Engineer: The target is an HD domain-containing protein from Bacillota, possibly just one domain of it: MDQLKNTNTLFHTNDYQNYLKKIETCEVNRPFCRHDIDHFLSVARIASIKTMEAGLNFSRDLIYTTALLHDIGRFVQYQDKTPHEIASHQLAIPLLKTLDYTDDQNNLILEAILNHRNPKAKGFSQIVYQSDKLSRACFCCPVETECDWSREKKNLTIVY

The starting design is a 64-residue minibinder: QLKRYSPEEIEAFKKSPAYRRIQEKGFVEFLREGAQEFGMSEEEFLQFLFQALPWYDEREDRAQ

The predicted pose of the binder on its target:
């Protein structure tokens, strides 16, 4: 049983790979946390742990697909300052059409993308928000003191 | 292109039924309805909505 069938289909889609490359190009000289597949998988793994801890039934495939999509519009934000939540939402719509999710599942993914910086998000969106914040290893970040995050936001100890 | 909306436009939006529905029920189900109510494309409406949101802060995007 392929628990990540839709996630793997998404990852190997030419458009998805092109978007990853565009983000990498925009960030070649970025001194702060980058937005790459390692980040997306960190978010996915933490969100899977949090889902199990909460006794919730979101599938691994749904969680991983959402994580792979949540920042995919970052290159648009570099180009014209469109919020990356909005850009990621817009890019995700045609990508999701090639996947095997129900309309309710697509709405859940798209809602989480739009909410992934919302500290008041609930349900699945809350898990994605929290996992995104927890994904950054501030405790070993070489530019921690230059980062705009407050001390309260930073992950200065290992928690996930 | 990112369009900036005036404080007056933002405050009027915050009082609208569309803003309350989105705050209570989420973005995706009501995006088209809200865009039509304000005579905007869905993309324009999302940009408008995001400028009204309390967590939106362009300064945090520079570090992340």
């Amino acid at each position: 049983m392929d628990q990540l069938k839709n996630t793997n289909t998404l990852f190997h889609t030419n458009d998805y790979q092109n978007y990853l490359k565009k983000i990498e190009t925009c960030e070649v000289n970025r001194p702060f946390c980058r937005h790459d597949i390692d980040h997306f998988l960190s978010v996915a793994r933490i969100a899977s742990i949090k889902t199990m801890e909460a006794g919730l039934n979101f599938s691994r495939d749904l969680i991983y697909t959402t994580a792979l999509l949540h920042d995919i519009g970052r290159f648009v934000q570099y180009q014209d300052k469109t919020p990356h939540e909005i850009a990621s939402h817009q890019l995700a719509i045609p990508l999701l059409k090639t996947l095997d999710y129900t309309d309710d599942q697509n709405n859940l993914i798209l809602e989480a993308i739009l909410n992934h910086r919302n500290p008041k998000a609930k349900g699945f969106s809350q898990i994605v928000y929290q996992s995104d914040k927890l994904s950054r290893a501030c405790f070993c970040c070489p530019v921690e003191t230059e980062c705009d995050w407050s001390r309260e936001k930073k992950n200065l100890t290992i928690v996930y | 292109q990112l369009k900036r909306y005036s404080p007056e436009e933002i405050e009027a939006f915050k009082k609208s039924p569309a803003y309350r529905r989105i705050q209570e029920k989420g973005f995706v189900e009501f995006l088209r309805e809200g865009a039509q109510e304000f005579g905007m494309s869905e993309e324009e409406f999302l940009q408008f909505l995001f400028q009204a949101l309390p967590w939106y802060d362009e300064r945090e995007d520079r570090a992340q």

How does it sit?

Analyst: All structures and binding outcomes here are computed, not measured. Binder F27 and V28 rest on the target helix around E111, while binder L46 and F50 cover target I86 and L114. From the binder's loops, L2 meets target K81, Y56 meets P83, and W55 lies along R117 to P119. In its last helix, E60 and D61 form salt bridges with target K153 and R117, respectively.

Engineer: How would you characterise the impact of L2W on the bound state?

Analyst: It is predicted to be stabilised, making this the best design so far. Tryptophan keeps the contact with target K81 and also reaches P83, plausibly because its broad ring suits a proline surface. Binder D61 also gains a salt bridge to target R74.

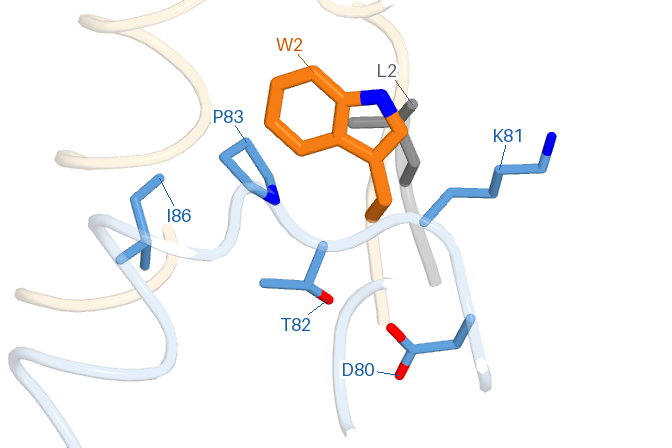
L2W is shown with the old side chain gray, the new one orange, and target D80, K81, T82, P83 and I86 blue. Dashes in these pictures mark polar contacts in a single prediction; the text follows the consensus of the predictions, so the two can differ.

Engineer: Could you help me understand how R59E affects recognition?

Analyst: Predicted recognition suffers badly, and no reliable pose emerges. R59, in the binder's last helix, has no lasting target contact, so contacts don't explain this. Reversing its charge may unsettle an already acidic stretch.

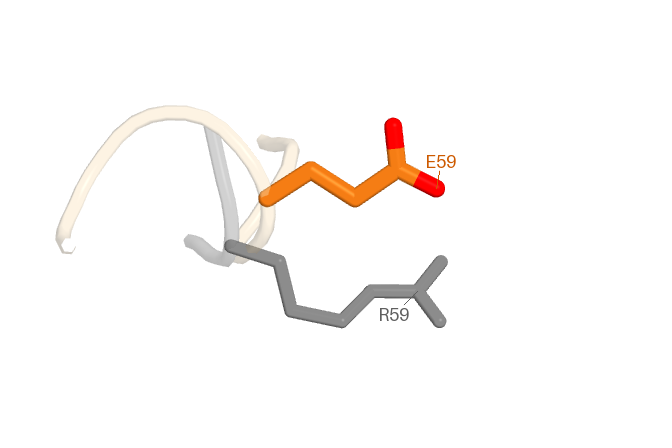
R59E is overlaid on the earlier design's pose.

Engineer: Does Q1L enhance binding?

Analyst: No, it sharply reduces predicted binding. The binder's first residue only grazes target D80 and T82, and leucine makes no persistent contact. Binder Q64 also loses a backbone hydrogen bond to target R30, but these small changes hardly explain such a drop.

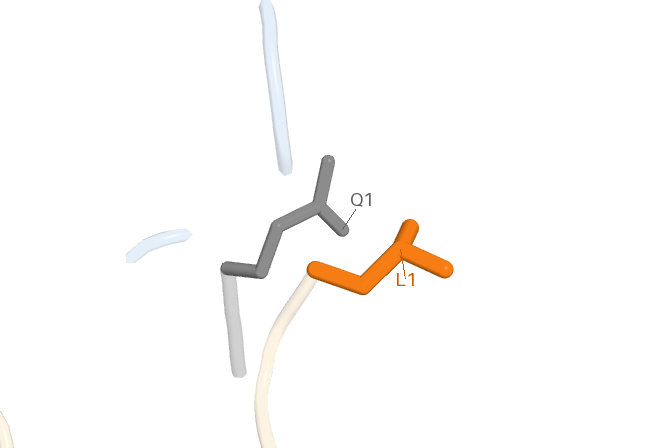
Q1L is shown with the old binder overlaid on the new pose.

Engineer: So if I introduce A63H, does binding go down?

Analyst: Yes, it is predicted to drop. Near the binder's C-terminus, alanine touches target D148 and makes a backbone hydrogen bond to R30. Histidine loses that bond, though it hydrogen-bonds to D148 and reaches target F32 and C147. Added contacts need not mean a better fit.

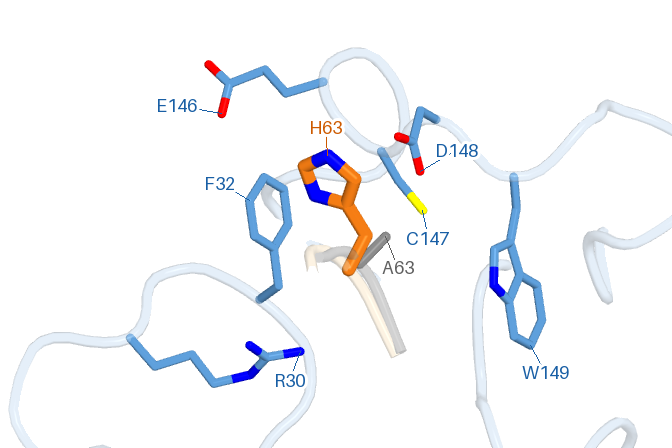
A63H appears with target R30, F32 and E146 to W149.

Engineer: Assuming the W55H mutant were built, would it beat the best design so far?

Analyst: Probably not; it is expected to fall far short. This loop tryptophan lies against target R117, N118 and P119, and the mutant cannot be placed with confidence. A smaller, more polar ring probably covers that target loop poorly.

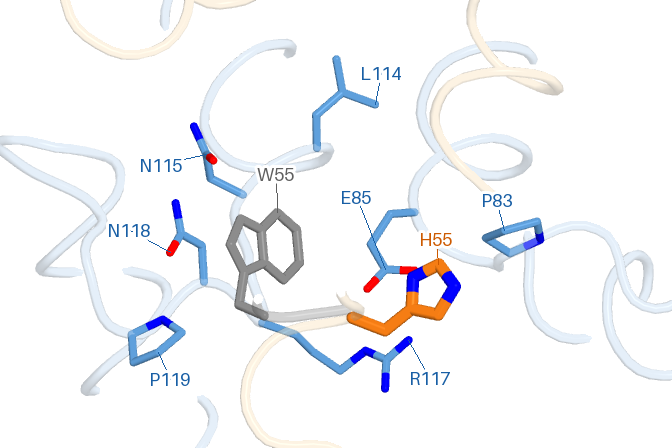
W55H is overlaid on the earlier pose, with target residues including R117, N118 and P119.

Engineer: How does F27Y fare against the best design so far?

Analyst: Far worse, by prediction. In the binder's third helix, F27 touches target E111, L114 and N115, with a backbone hydrogen bond to E111. Tyrosine gains a hydrogen bond to N115 but loses E111 altogether, and binder D61 loses its bridge to target R74. Accommodating the hydroxyl may shift the binder.

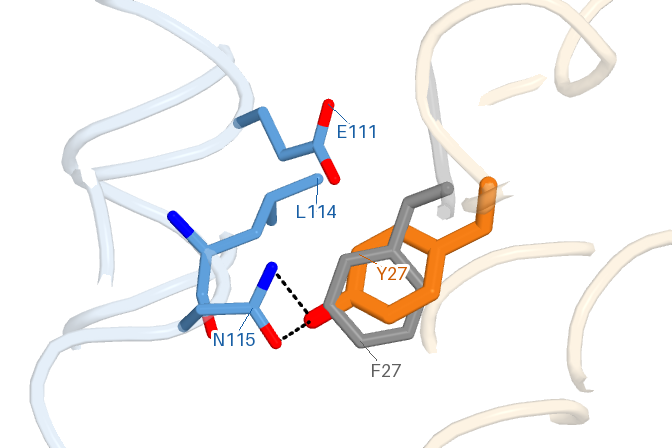
F27Y appears beside target E111, L114 and N115.

Engineer: What is the impact of F50A on the bound state?

Analyst: The modelled complex is strongly destabilised, with no dependable pose. From the binder's fourth helix, F50 nestles among target P83, E85, I86 and L114. A methyl group presumably leaves this largely nonpolar patch unfilled.

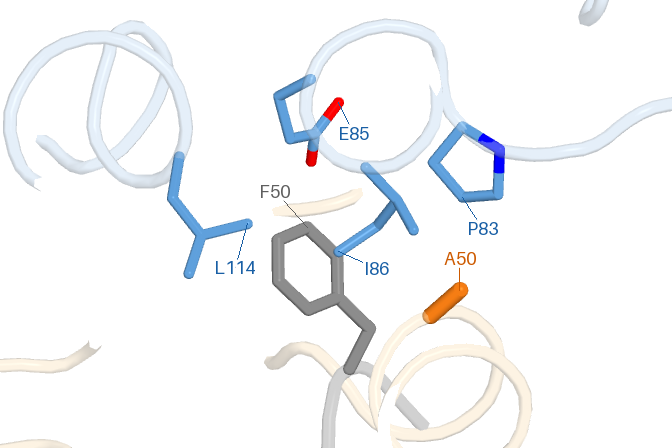
F50A appears with target P83, E85, I86 and L114.

Engineer: I wonder how F50S affects recognition.

Analyst: It suffers greatly in the prediction, and the placement is uncertain. Serine removes the ring and brings a hydroxyl to target I86 and L114, whose side chains offer it no hydrogen bond.

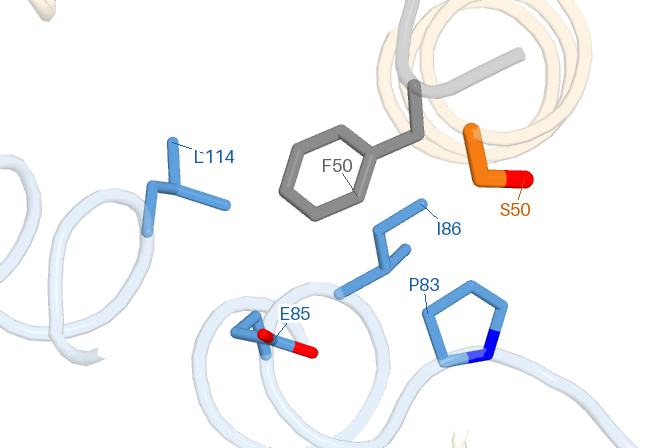
F50S is overlaid on the earlier pose beside target P83, E85, I86 and L114.

Engineer: Does D61E enhance binding?

Analyst: No, predicted binding is essentially unaltered, so aspartate stays. Both acids form salt bridges with target R74 and R117 and hydrogen-bond to Q77. The longer glutamate also leans on Q77 but nears the negative charge of target E85, and these effects may cancel.

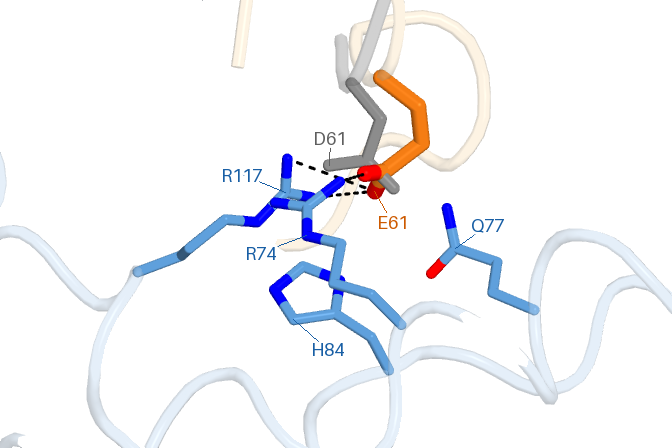
D61E appears with target R74, Q77, H84 and R117.

Engineer: If I introduce F50V, does binding go down?

Analyst: Yes, computed binding drops steeply, leaving no convincing pose. Valine is hydrophobic but short and branched, and probably cannot span from target P83 to L114 as phenylalanine does.

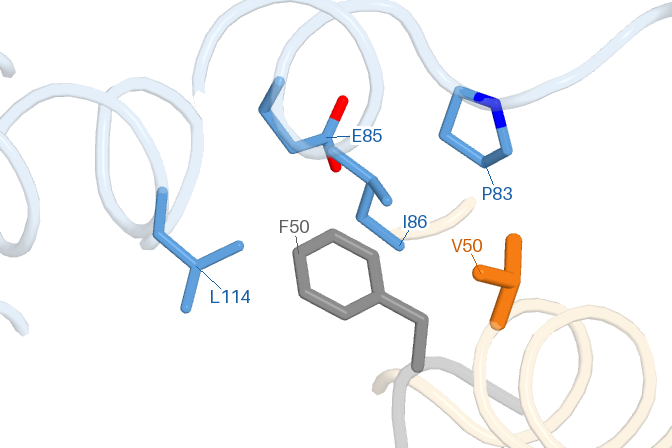
F50V appears with target P83, E85, I86 and L114.

Engineer: Would an F50G mutant beat the best design so far?

Analyst: Probably not; it is predicted to fall well short, with no settled placement. Glycine offers the patch around target I86 no side chain and may loosen the binder's helix. Lost bulk is the likely common thread with alanine, serine and valine.

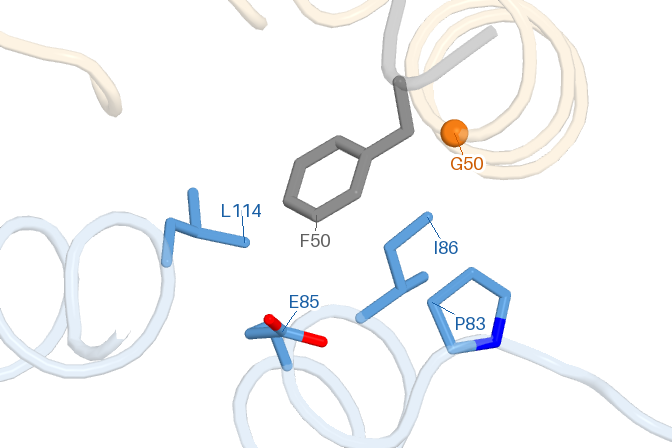
F50G is overlaid on the earlier pose beside target P83, E85, I86 and L114.

Engineer: Briefly, how does L46E fare?

Analyst: It is predicted to fare much worse, with no trustworthy pose. Binder L46, a helical turn from F50, rests on target I86 and L114. Burying a carboxylate against those hydrocarbons is probably costly.

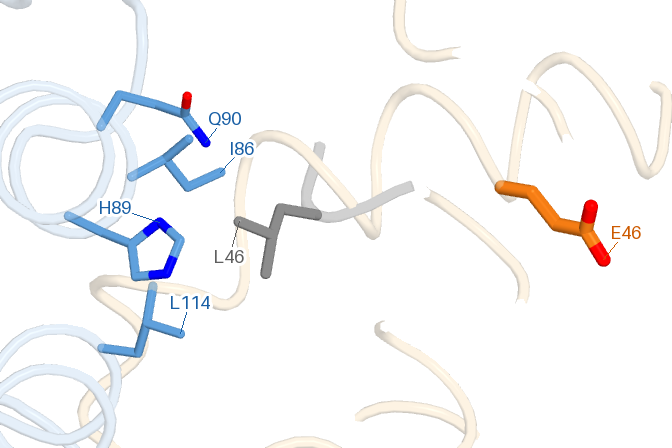
L46E is overlaid on the earlier pose beside target I86, H89, Q90 and L114.

Engineer: How would you characterise the bound state with I22F?

Analyst: It is predicted to be stabilised, so this replacement joins L2W in the best design so far. Position 22, in the binder's second helix, has no regular target contact before or after, and binder Q64 even loses its backbone hydrogen bond to target R30. Contacts don't explain the gain, though the ring might improve packing within the binder.

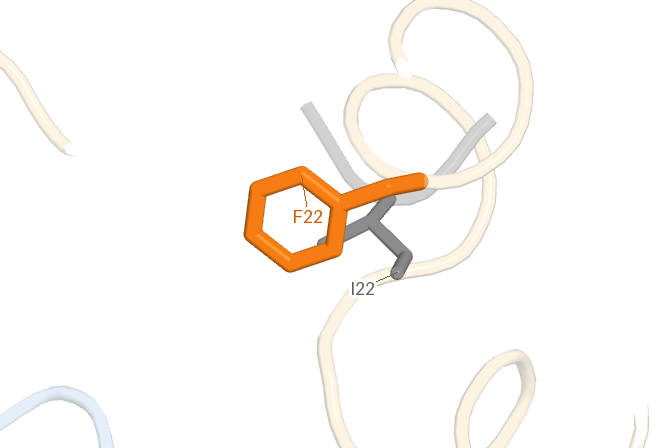
I22F is shown with no target residue near enough to draw.

Engineer: Help me understand what W2L does to recognition.

Analyst: Predicted recognition looks essentially the same, so W2 stays. Leucine keeps target K81 and T82 but loses P83. Meanwhile binder W55 gains a hydrogen bond to target N118, and binder Q64 regains its bond to target R30. With F22 present, the tryptophan seems dispensable.

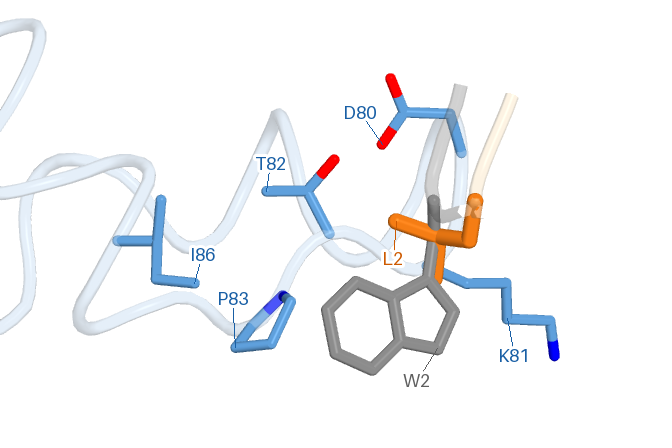
W2L appears with target D80 to P83 and I86.

Engineer: Does E60I enhance binding?

Analyst: No, it greatly reduces expected binding, and the pose becomes doubtful. Isoleucine cannot make the salt bridge from the binder's last helix to target K153, which suggests that this charge pair matters.

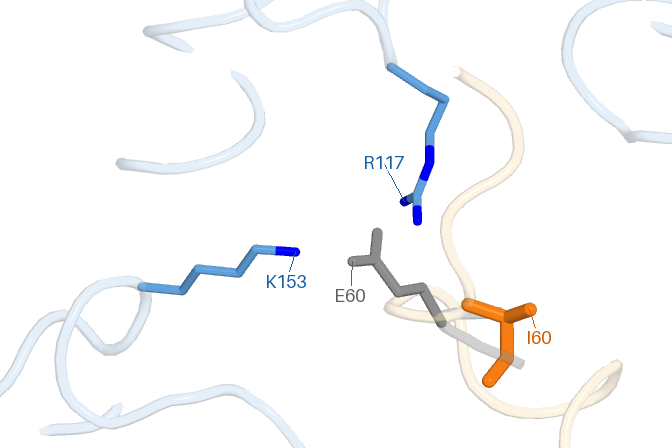
E60I appears with target R117 and K153.

Engineer: So if I introduce Y56H, does binding go down?

Analyst: Yes, it is predicted to drop heavily, with no clear binding arrangement. This loop tyrosine rests against target P83 and R117, and histidine may be too small and polar to serve both.

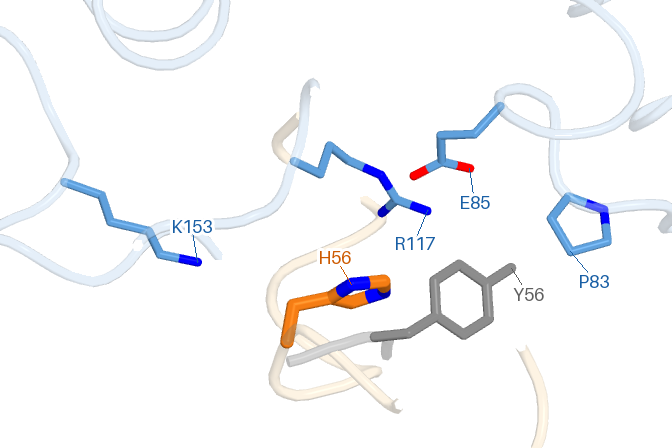
Y56H is overlaid on the earlier pose beside target P83, E85, R117 and K153.

Engineer: Which design is best overall?

Analyst: L2W/I22F, which has a confidently modelled interface and is predicted to bind far better than the start: QWKRYSPEEIEAFKKSPAYRRFQEKGFVEFLREGAQEFGMSEEEFLQFLFQALPWYDEREDRAQ

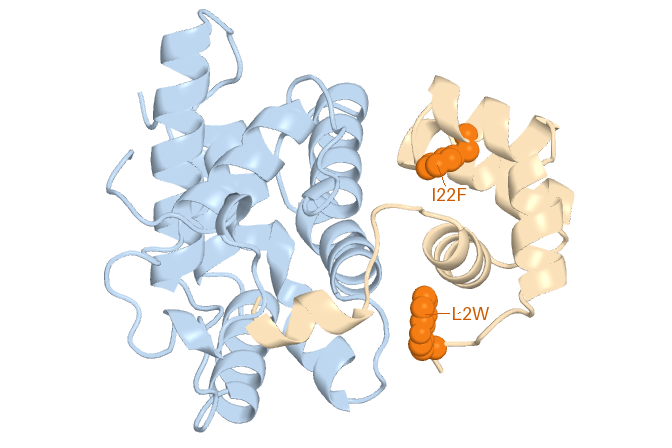
The final complex shows the target in pale blue and the binder in pale orange, with the L2W/I22F side chains as orange spheres.

Engineer: What does this target want from a binder?

Analyst: The predictions favor large hydrophobic side chains at binder 46 and 50, over target I86 and L114, with phenylalanine rather than tyrosine at 27. They favor broad aromatics at binder 55 and 56, against target P83 and R117 to P119. They also favor glutamate at binder 60 for target K153, and either acid at 61 for target R74 and R117.

Elsewhere on the binder, they prefer Q1, F22, R59 and A63, while position 2 accepts tryptophan or leucine once F22 is present. They argue against shrinking the interface aromatics, putting an acid on the hydrophobic patch, or assuming that a residue without target contacts is free to change.